# Side-chain swaps in a minibinder against dihydroneopterin aldolase

This site on dihydroneopterin aldolase posed a mixed chemical problem. A short helix offered small nonpolar side chains among polar ones, nearby strands presented histidines, and a proline-rich loop combined nonpolar rings with exposed backbone. A binder had to cover the greasy patches while supplying hydrogen bonds to the polar groups between them.

Target sequence: MDKLILKGIRFHGHHGVPEAERQVGGHYEVDATLRCALANSGNTDALADTVNYAEVVARIVEIGTQQSFQLIEALAENIASVILEQFAVDEVHLTVKKLNPPIEQPIDYFAVEIFRNA

Starting binder sequence: SSKLEALLKYSNIYVRRENPNAIDPVRYLYKELKEILDRGEDISDDERRRIKDALRRAEEFIRRAEQ

Computed backbone of the complex, before any changes:
Amino acid sequence: MDKLILKGIRFHGHHGVPEAERQVGGHYEVDATLRCALANSGNTDALADTVNYAEVVARIVEIGTQQSFQLIEALAENIASVILEQFAVDEVHLTVKKLNPPIEQPIDYFAVEIFRNA
Amino acid sequence: SSKLEALLKYSNIYVRRENPNAIDPVRYLYKELKEILDRGEDISDDERRRIKDALRRAEEFIRRAEQ
């Protein structure tokens, strides 16, 4: 199965249940694996025949920085929906991490992992 | 402002945890608080004192985390 793999997409976003957390913002990291056919673009060597990964990254960062969600699964759901709607992608596997979440106990991150089909 | 109170709250949480892996959020909070202090407008003397204290603690955290 052909895939495009995007790892380590980082941005500062304004998500969280507490209003104070949304006001301050925090650091996020997204991994995305996109199932799509690569044989045609591999034969034509034409950008128009493939999923432009730079545009996918830009859209993920746009959602992550310009919208505000209480739950990171809602952020993940919105990202998946936009990718499936706006790109020729059959399946999306996302991991969305909230890095160094501002809770009493130190942990490296809290994350959700989702799989969505067209 | 409510944003200032949030910045002070979260700066204190990260600094108290003493976890050097939190250096990125501490650097971010330092920058935001420094900008408010440098502008100087619309903050009371008490708020100014609280910001300076938070910046001092953040600087100490950053120094330790970089060693």

All structures and binding changes here came from a computational model, and none was measured.

In the starting design, binder helix 1 spanned the target's helix and loop. Its S2 hydrogen-bonded to target Q23, its A6 and L7 rested on target A20 and V24 respectively, and its Y10 reached from that helix to target P102. Binder Y14, R17, N19 and N21 engaged the target loop, while Y28 on binder helix 2 met target H12 and V24. Each variant was made from the best design so far and compared with it.

## 1. S44->D

The swap S44->D left predicted affinity about the same. This binder loop position had no stable contact with the target as either serine or aspartate, so the new charge probably had little to act on. S44 stayed.

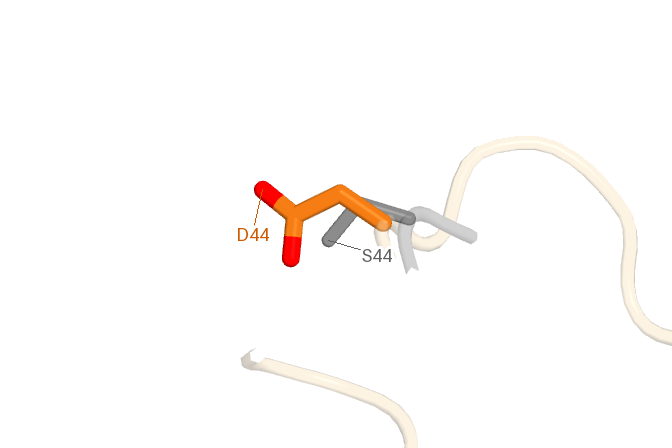
S44->D, with the old side chain gray and the new one orange; target residues, blue in other close-ups, are too distant to be drawn. Throughout, dashed lines are the polar contacts of just the one model drawn; the text goes by what most predictions agree on, which may be fewer bonds.

## 2. K3->H

With K3->H, the variant scored below the starting design and was dropped. The lysine, near the beginning of binder helix 1, had only grazed target Q23. The histidine variant could not be placed reliably, so its contacts offered no explanation.

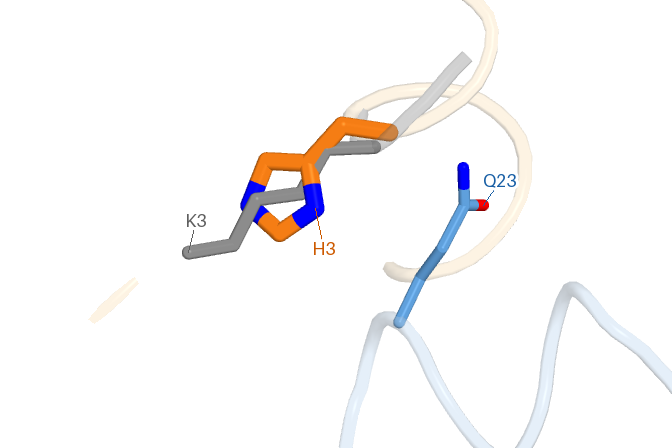
K3->H beside target Q23, with the variant laid onto the earlier design's pose.

## 3. R17->N and A22->P

Together, R17->N and A22->P were predicted to impair binding severely. Binder R17 had hydrogen-bonded to the backbone of target P101 and I103 and lain against E104 and P106, while A22 in the binder loop had brushed target N100.

The variant's position on the target was uncertain. Asparagine may have been too short to reach that backbone, or proline may have constrained the binder loop. Neither was kept.

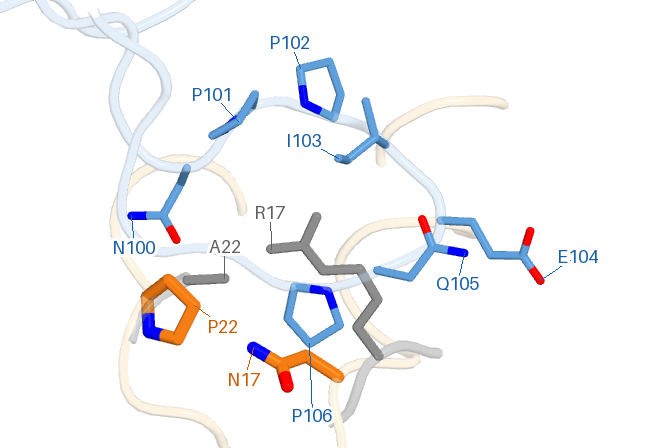
R17->N and A22->P overlaid on the earlier pose, beside target N100 through P106.

## 4. Y14->M and R17->V

Predicted affinity fell with Y14->M and R17->V, and both were discarded. Binder Y14 had hydrogen-bonded to the backbone of target N100 and packed against N100 and P102, next to the stretch held by binder R17. No dependable pose emerged, but neither new side chain can donate a hydrogen bond, which plausibly cost helix 1 its hold on the loop.

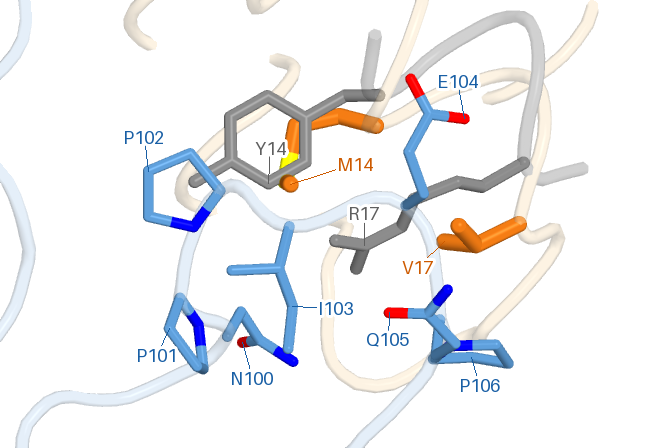
Y14->M and R17->V with target N100 through P106.

## 5. R17->Q and P25->Q

The variant carrying R17->Q and P25->Q scored above the starting design and became the best design so far. Binder Q17 retained the bond to the target I103 backbone and the packing against P106, giving up arginine's contacts with P101 and E104. On binder helix 2, P25 had skimmed target N100, whereas Q25 lay against target H27.

Binder I13 and A22 also settled onto target P102 and N100 respectively, while binder N21 lost its backbone hydrogen bond to N100. Broader packing may have outweighed the losses, though neither swap was tested alone.

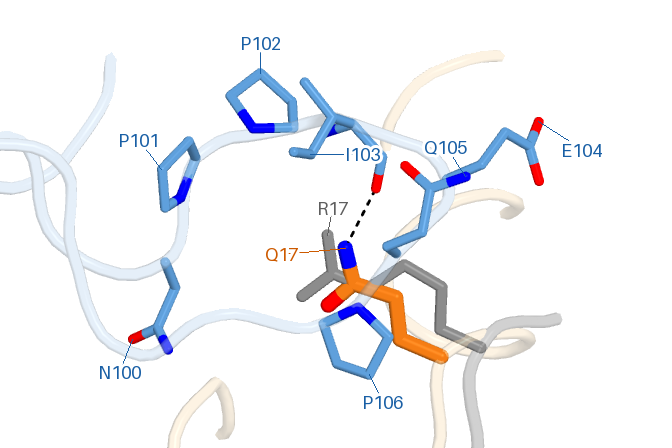
R17->Q with target N100 through P106.

## 6. A6->F

A6->F made predicted affinity fall sharply, and alanine stayed. On binder helix 1, A6 had touched target A20, and phenylalanine spread onto E21 and V24 as well. New contacts also appeared at binder I13, N21 and D24. However, binder Y10 came off target A20 and V24, and binder S2 lost its bond to target Q23, suggesting that the bulky ring displaced its neighbours.

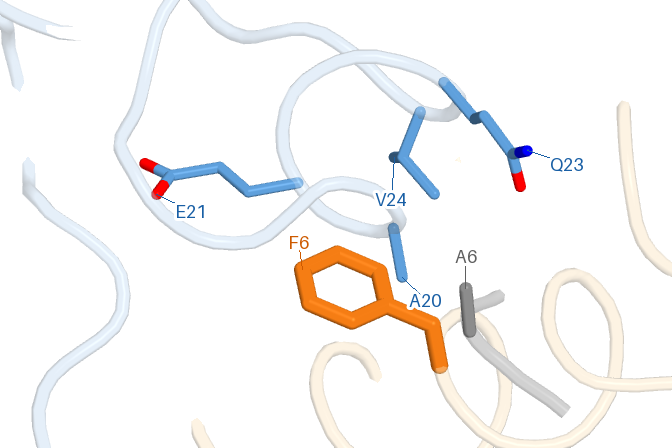
A6->F among target A20, E21, Q23 and V24.

## 7. Y14->L

Y14->L gave a poorer predicted binder and was not retained. Leucine made only glancing contact with target N100 and P101, without tyrosine's backbone hydrogen bond or its packing against P102. Binder I13 and Q17 found new loop contacts, while binder N19 left target P106. A nonpolar side chain alone apparently could not replace the ring and its hydroxyl.

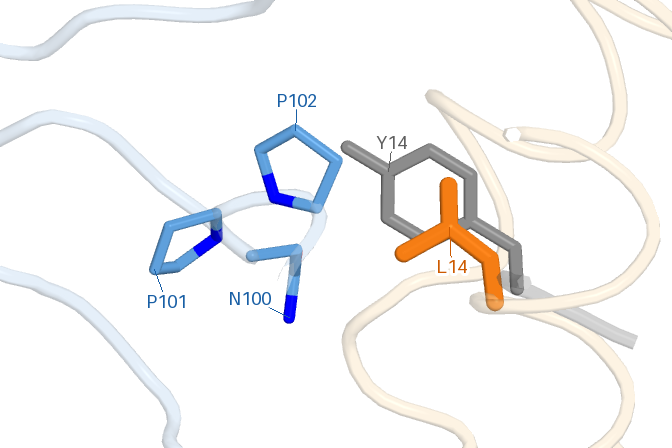
Y14->L next to target N100, P101 and P102.

## 8. K3->Y

K3->Y was predicted to improve binding and was carried forward. Where lysine had scarcely reached target Q23, tyrosine lay against both Q23 and V24, with no other contact changing. Its broad ring probably covered this part of the target helix better than a flexible lysine or the smaller, more polar histidine tried earlier.

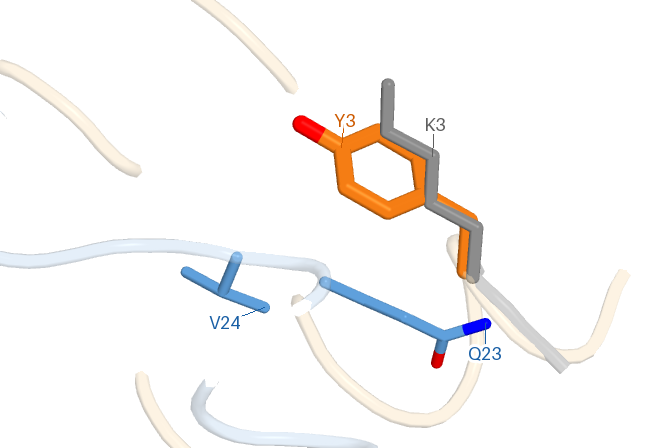
K3->Y next to target Q23 and V24.

## 9. I13->L and Y14->L

Combining I13->L and Y14->L produced a variant that scored below the best design so far and was set aside. Binder L13 added target I103 to isoleucine's contact with P102, but L14 again lacked tyrosine's hydrogen bond and packing. Binder N19 traded target P106 for a bond to D108, and binder Y28 let go of target V24. Given variant 7, the missing tyrosine was the likelier cause.

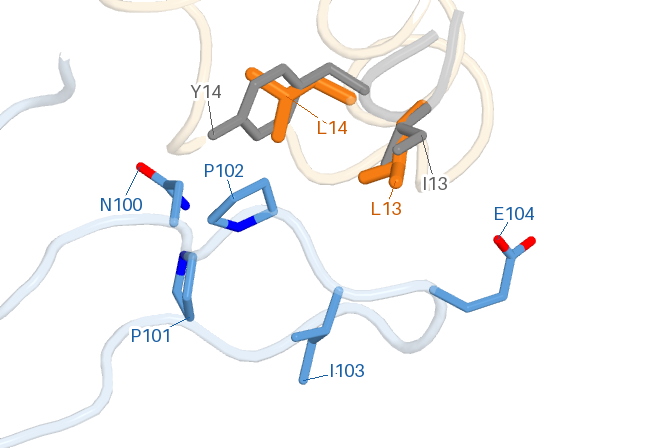
I13->L and Y14->L with target N100 through E104.

## 10. L7->Y and N19->D

With L7->Y and N19->D, the design was expected to be a much weaker binder, so neither was adopted. Binder Y7 still sat on target V24, and D19 in the binder loop replaced packing against target P106 with a hydrogen bond to N100.

Binder Y3 shifted from target V24 to E19 and A20, binder A6 left target A20, and binder Y14 lost its bond to the target N100 backbone. Crowding at the helix and competition for N100 were both plausible causes.

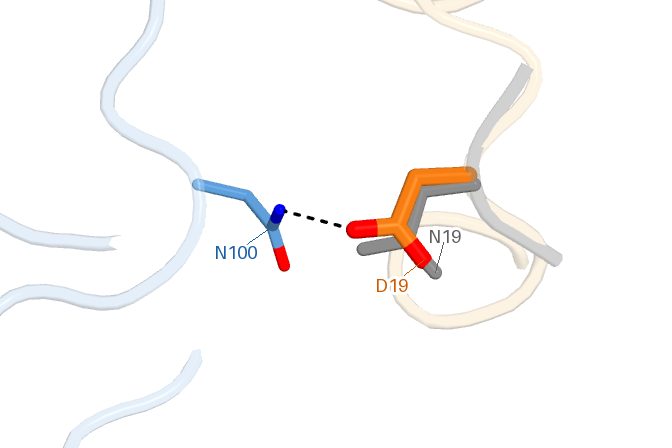
N19->D near target N100, with the old binder laid onto the new pose.

## 11. K9->E

The K9->E variant scored about level with the best design so far, which kept its lysine. That helix 1 residue had no lasting target contact, and glutamate only brushed target A20. Binder Q17 gained a bond to the target P101 backbone, while binder Y3 and Y28 stopped packing against target V24. Charge at this peripheral position seemed to matter little.

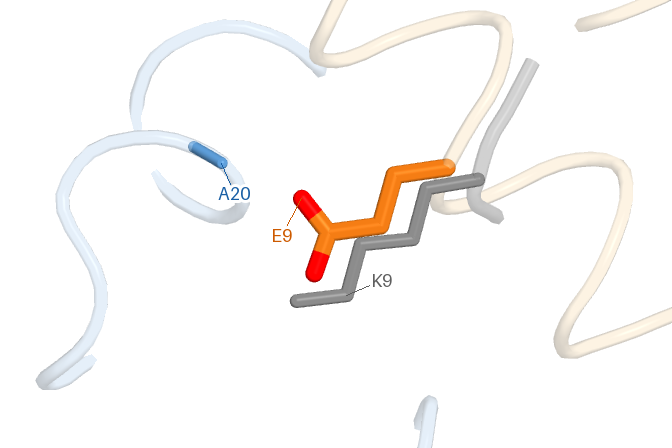
K9->E near target A20.

## 12. I13->L and K31->G

After I13->L and K31->G, predicted affinity rose, and both swaps entered the best design so far. Binder L13 again reached target I103 as well as P102, this time with binder Y14 intact. Position 31 on binder helix 2 had no steady target partner before or after, and binder Y28 lost its hydrogen bond and packing at target V24. Leucine's wider nonpolar contact was a possible reason, but this pair alone could not assign the credit.

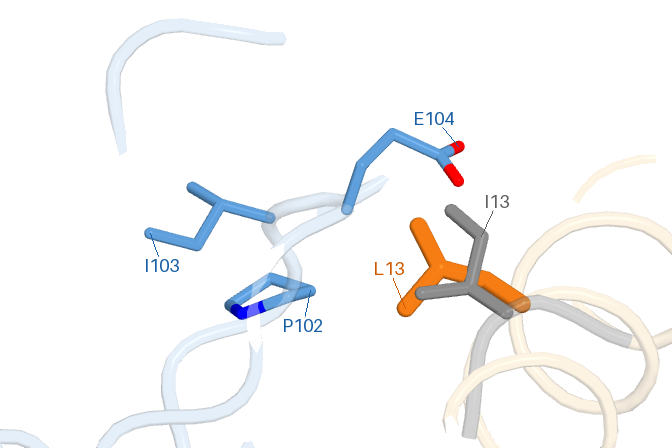
I13->L beside target P102, I103 and E104.

## 13. A6->T and D24->T

The pair A6->T and D24->T was predicted to impair binding and was dropped. Binder T6 touched target V24 in addition to A20, and T24 on helix 2 rested on target H27, which aspartate had hardly reached. Binder Q17 and Y28 gained bonds to the target backbone, but binder S2, Y10 and N19 lost contact with target Q23, A20 and P106 respectively. The S2 and Y10 losses echoed A6->F and suggested crowding, although T24 could have contributed.

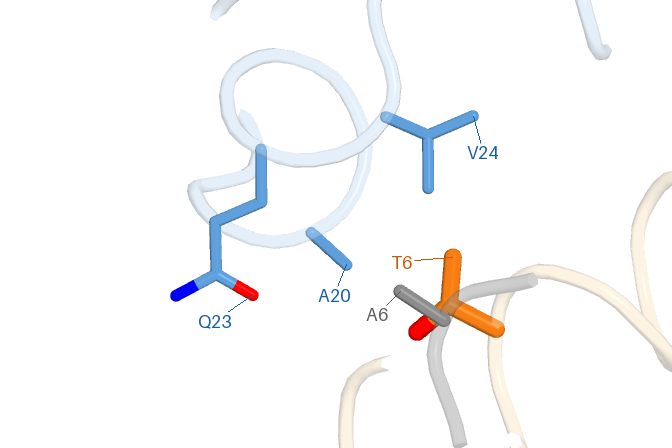
A6->T among target A20, Q23 and V24.

## 14. E47->D

E47->D made no appreciable difference to predicted affinity, and E47 remained. The swap shortened an acidic side chain on binder helix 3, where neither residue had a persistent contact with the target.

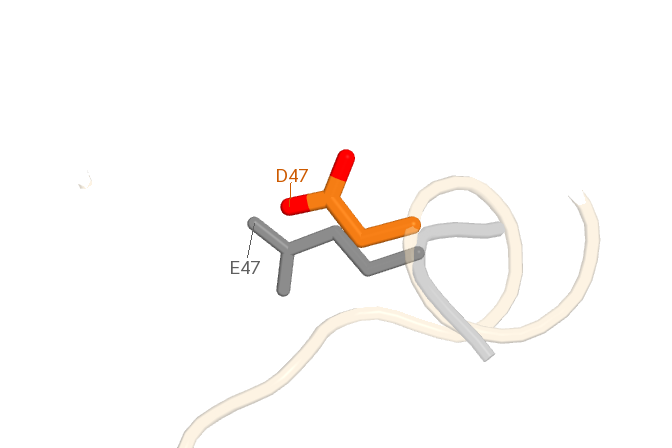
E47->D, with no target residue close enough to be drawn.

## 15. A6->Q

The A6->Q variant scored far below the best design so far and was rejected. Glutamine contacted target A20 as alanine had. Binder L13 and Q17 gained contacts with target E104, and binder D24 formed a salt bridge with target R10. Yet binder S2 again lost target Q23, and binder Q25 lost a hydrogen bond to the target L99 backbone. Extra bulk at position 6, polar or not, seemed to disturb how the helix sat.

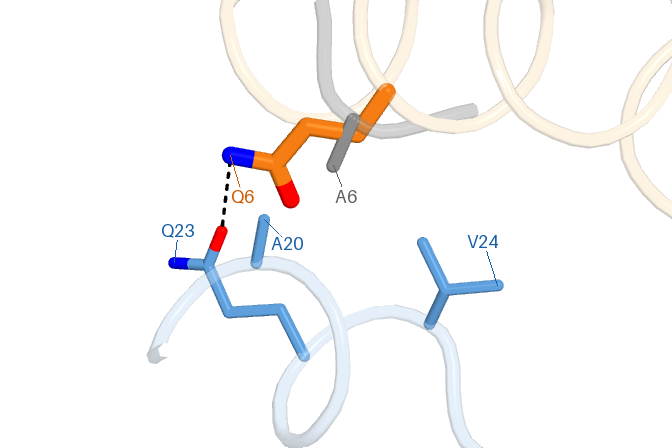
A6->Q among target A20, Q23 and V24.

## 16. Q17->N and A22->S

Q17->N with A22->S yielded a poorer predicted binder, and neither was carried on. Binder N17 stayed against target P106 but lost the bond to the I103 backbone, while binder S22 rested on target N100 much as alanine had. Binder Y28 also lost its bond to target H12. Asparagine, one methylene shorter than glutamine, probably lacked the reach, though its effect was not separated from the serine's.

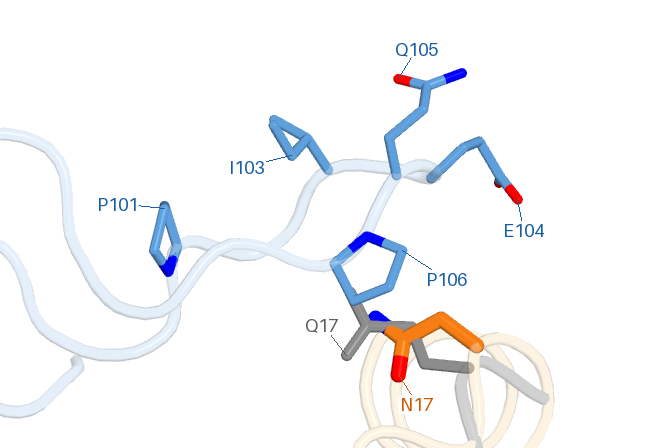
Q17->N with target P101 and I103 through P106.

## 17. L13->I

With the reversal L13->I, predicted affinity fell, so leucine stayed. Isoleucine held target P102 but no longer reached I103. Binder Y28 regained its contacts with target V24 and lost its bond to H12. Because binder G31 was unchanged, this comparison isolated a benefit from leucine, whose branching farther from the backbone may have fitted the target loop better.

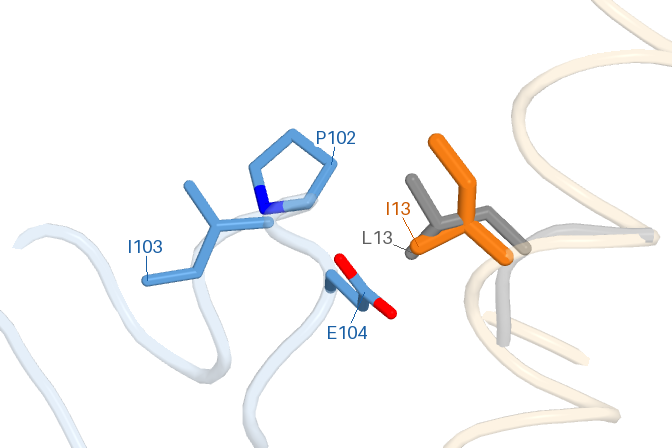
L13->I beside target P102, I103 and E104.

## 18. L13->P and Y14->D

A design with L13->P and Y14->D was expected to be a far weaker binder and was discarded. The old side chains had together covered target N100, P102 and I103, and their replacements could not be positioned with confidence. Proline probably disrupted binder helix 1, while aspartate put a short, charged group where an aromatic ring had been.

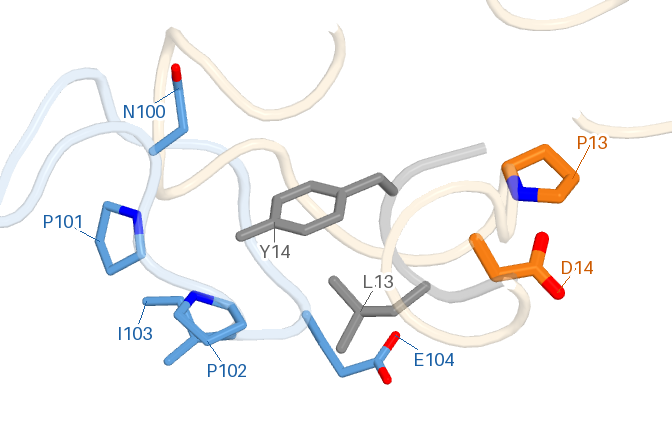
L13->P and Y14->D overlaid on the earlier pose, beside target N100 through E104.

## 19. Y3->H and N21->L

Y3->H plus N21->L sent predicted affinity steeply down, and neither was kept. Binder H3 only grazed target Q23, where tyrosine had covered Q23 and V24, and binder S2 lost its bond to Q23. In the binder loop, N21 had hydrogen-bonded to target D108, whereas leucine merely skimmed N100 and D108. Both swaps removed contacts, so either or both could have been responsible.

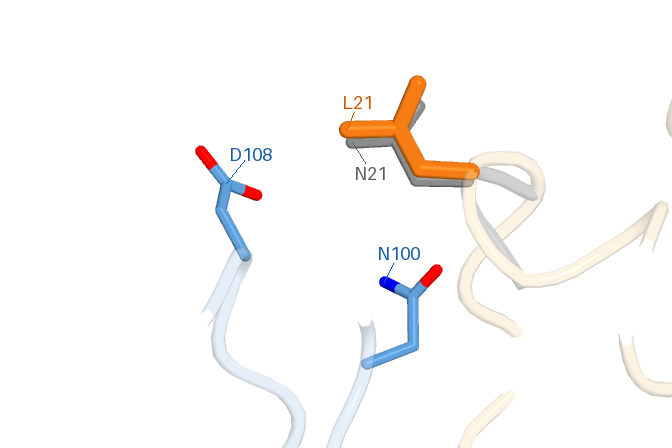
N21->L near target N100 and D108.

## The final design and what the target favored

Variant 12 was the overall best and scored far above the starting design. It carried K3->Y, I13->L, R17->Q, P25->Q and K31->G, and its interface was predicted with confidence.

Final binder sequence: SSYLEALLKYSNLYVRQENPNAIDQVRYLYGELKEILDRGEDISDDERRRIKDALRRAEEFIRRAEQ

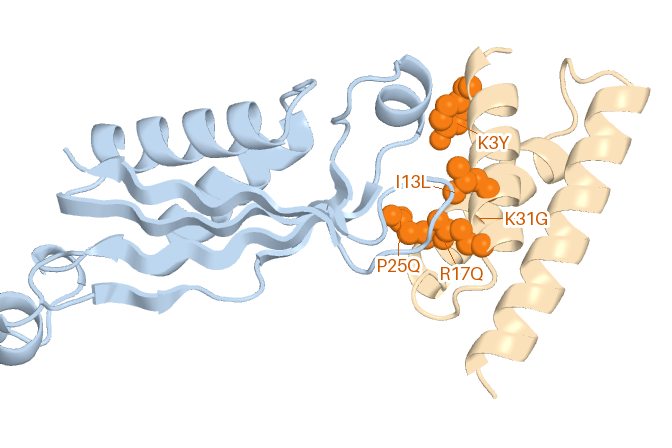
The whole final complex, with the target pale blue, the binder pale orange and side chains that differ from the start as orange spheres.

Against the target helix, the predictions favored a small residue among larger ones: alanine at binder position 6, with tyrosine at position 3 covering target Q23 and V24. Binder S2, L7 and Y10 completed this patch, although S2 and Y10 were never swapped and L7 changed only in a pair.

Along the proline-rich loop, they favored nonpolar packing combined with hydrogen bonds to the target backbone. Single swaps supported leucine at binder position 13, against target P102 and I103, and tyrosine at position 14, bonded to target N100. Glutamine at binder position 17 reached the target I103 backbone, though its support came only from paired swaps. Binder R16 formed a salt bridge with target E104, and binder N19, N21 and A22 met target P106, D108 and N100 respectively. From binder helix 2, Q25 engaged target H27 and L99, and Y28 held target H12.

The predictions argued most clearly against enlarging binder position 6, replacing Y14 or placing histidine at position 3, and more tentatively against shortening Q17. Swaps at binder positions 9, 44 and 47 changed little. Overall, the models favored a binder whose side chains extended its cover of the target while leaving helix 1 seated across both the helix and the loop.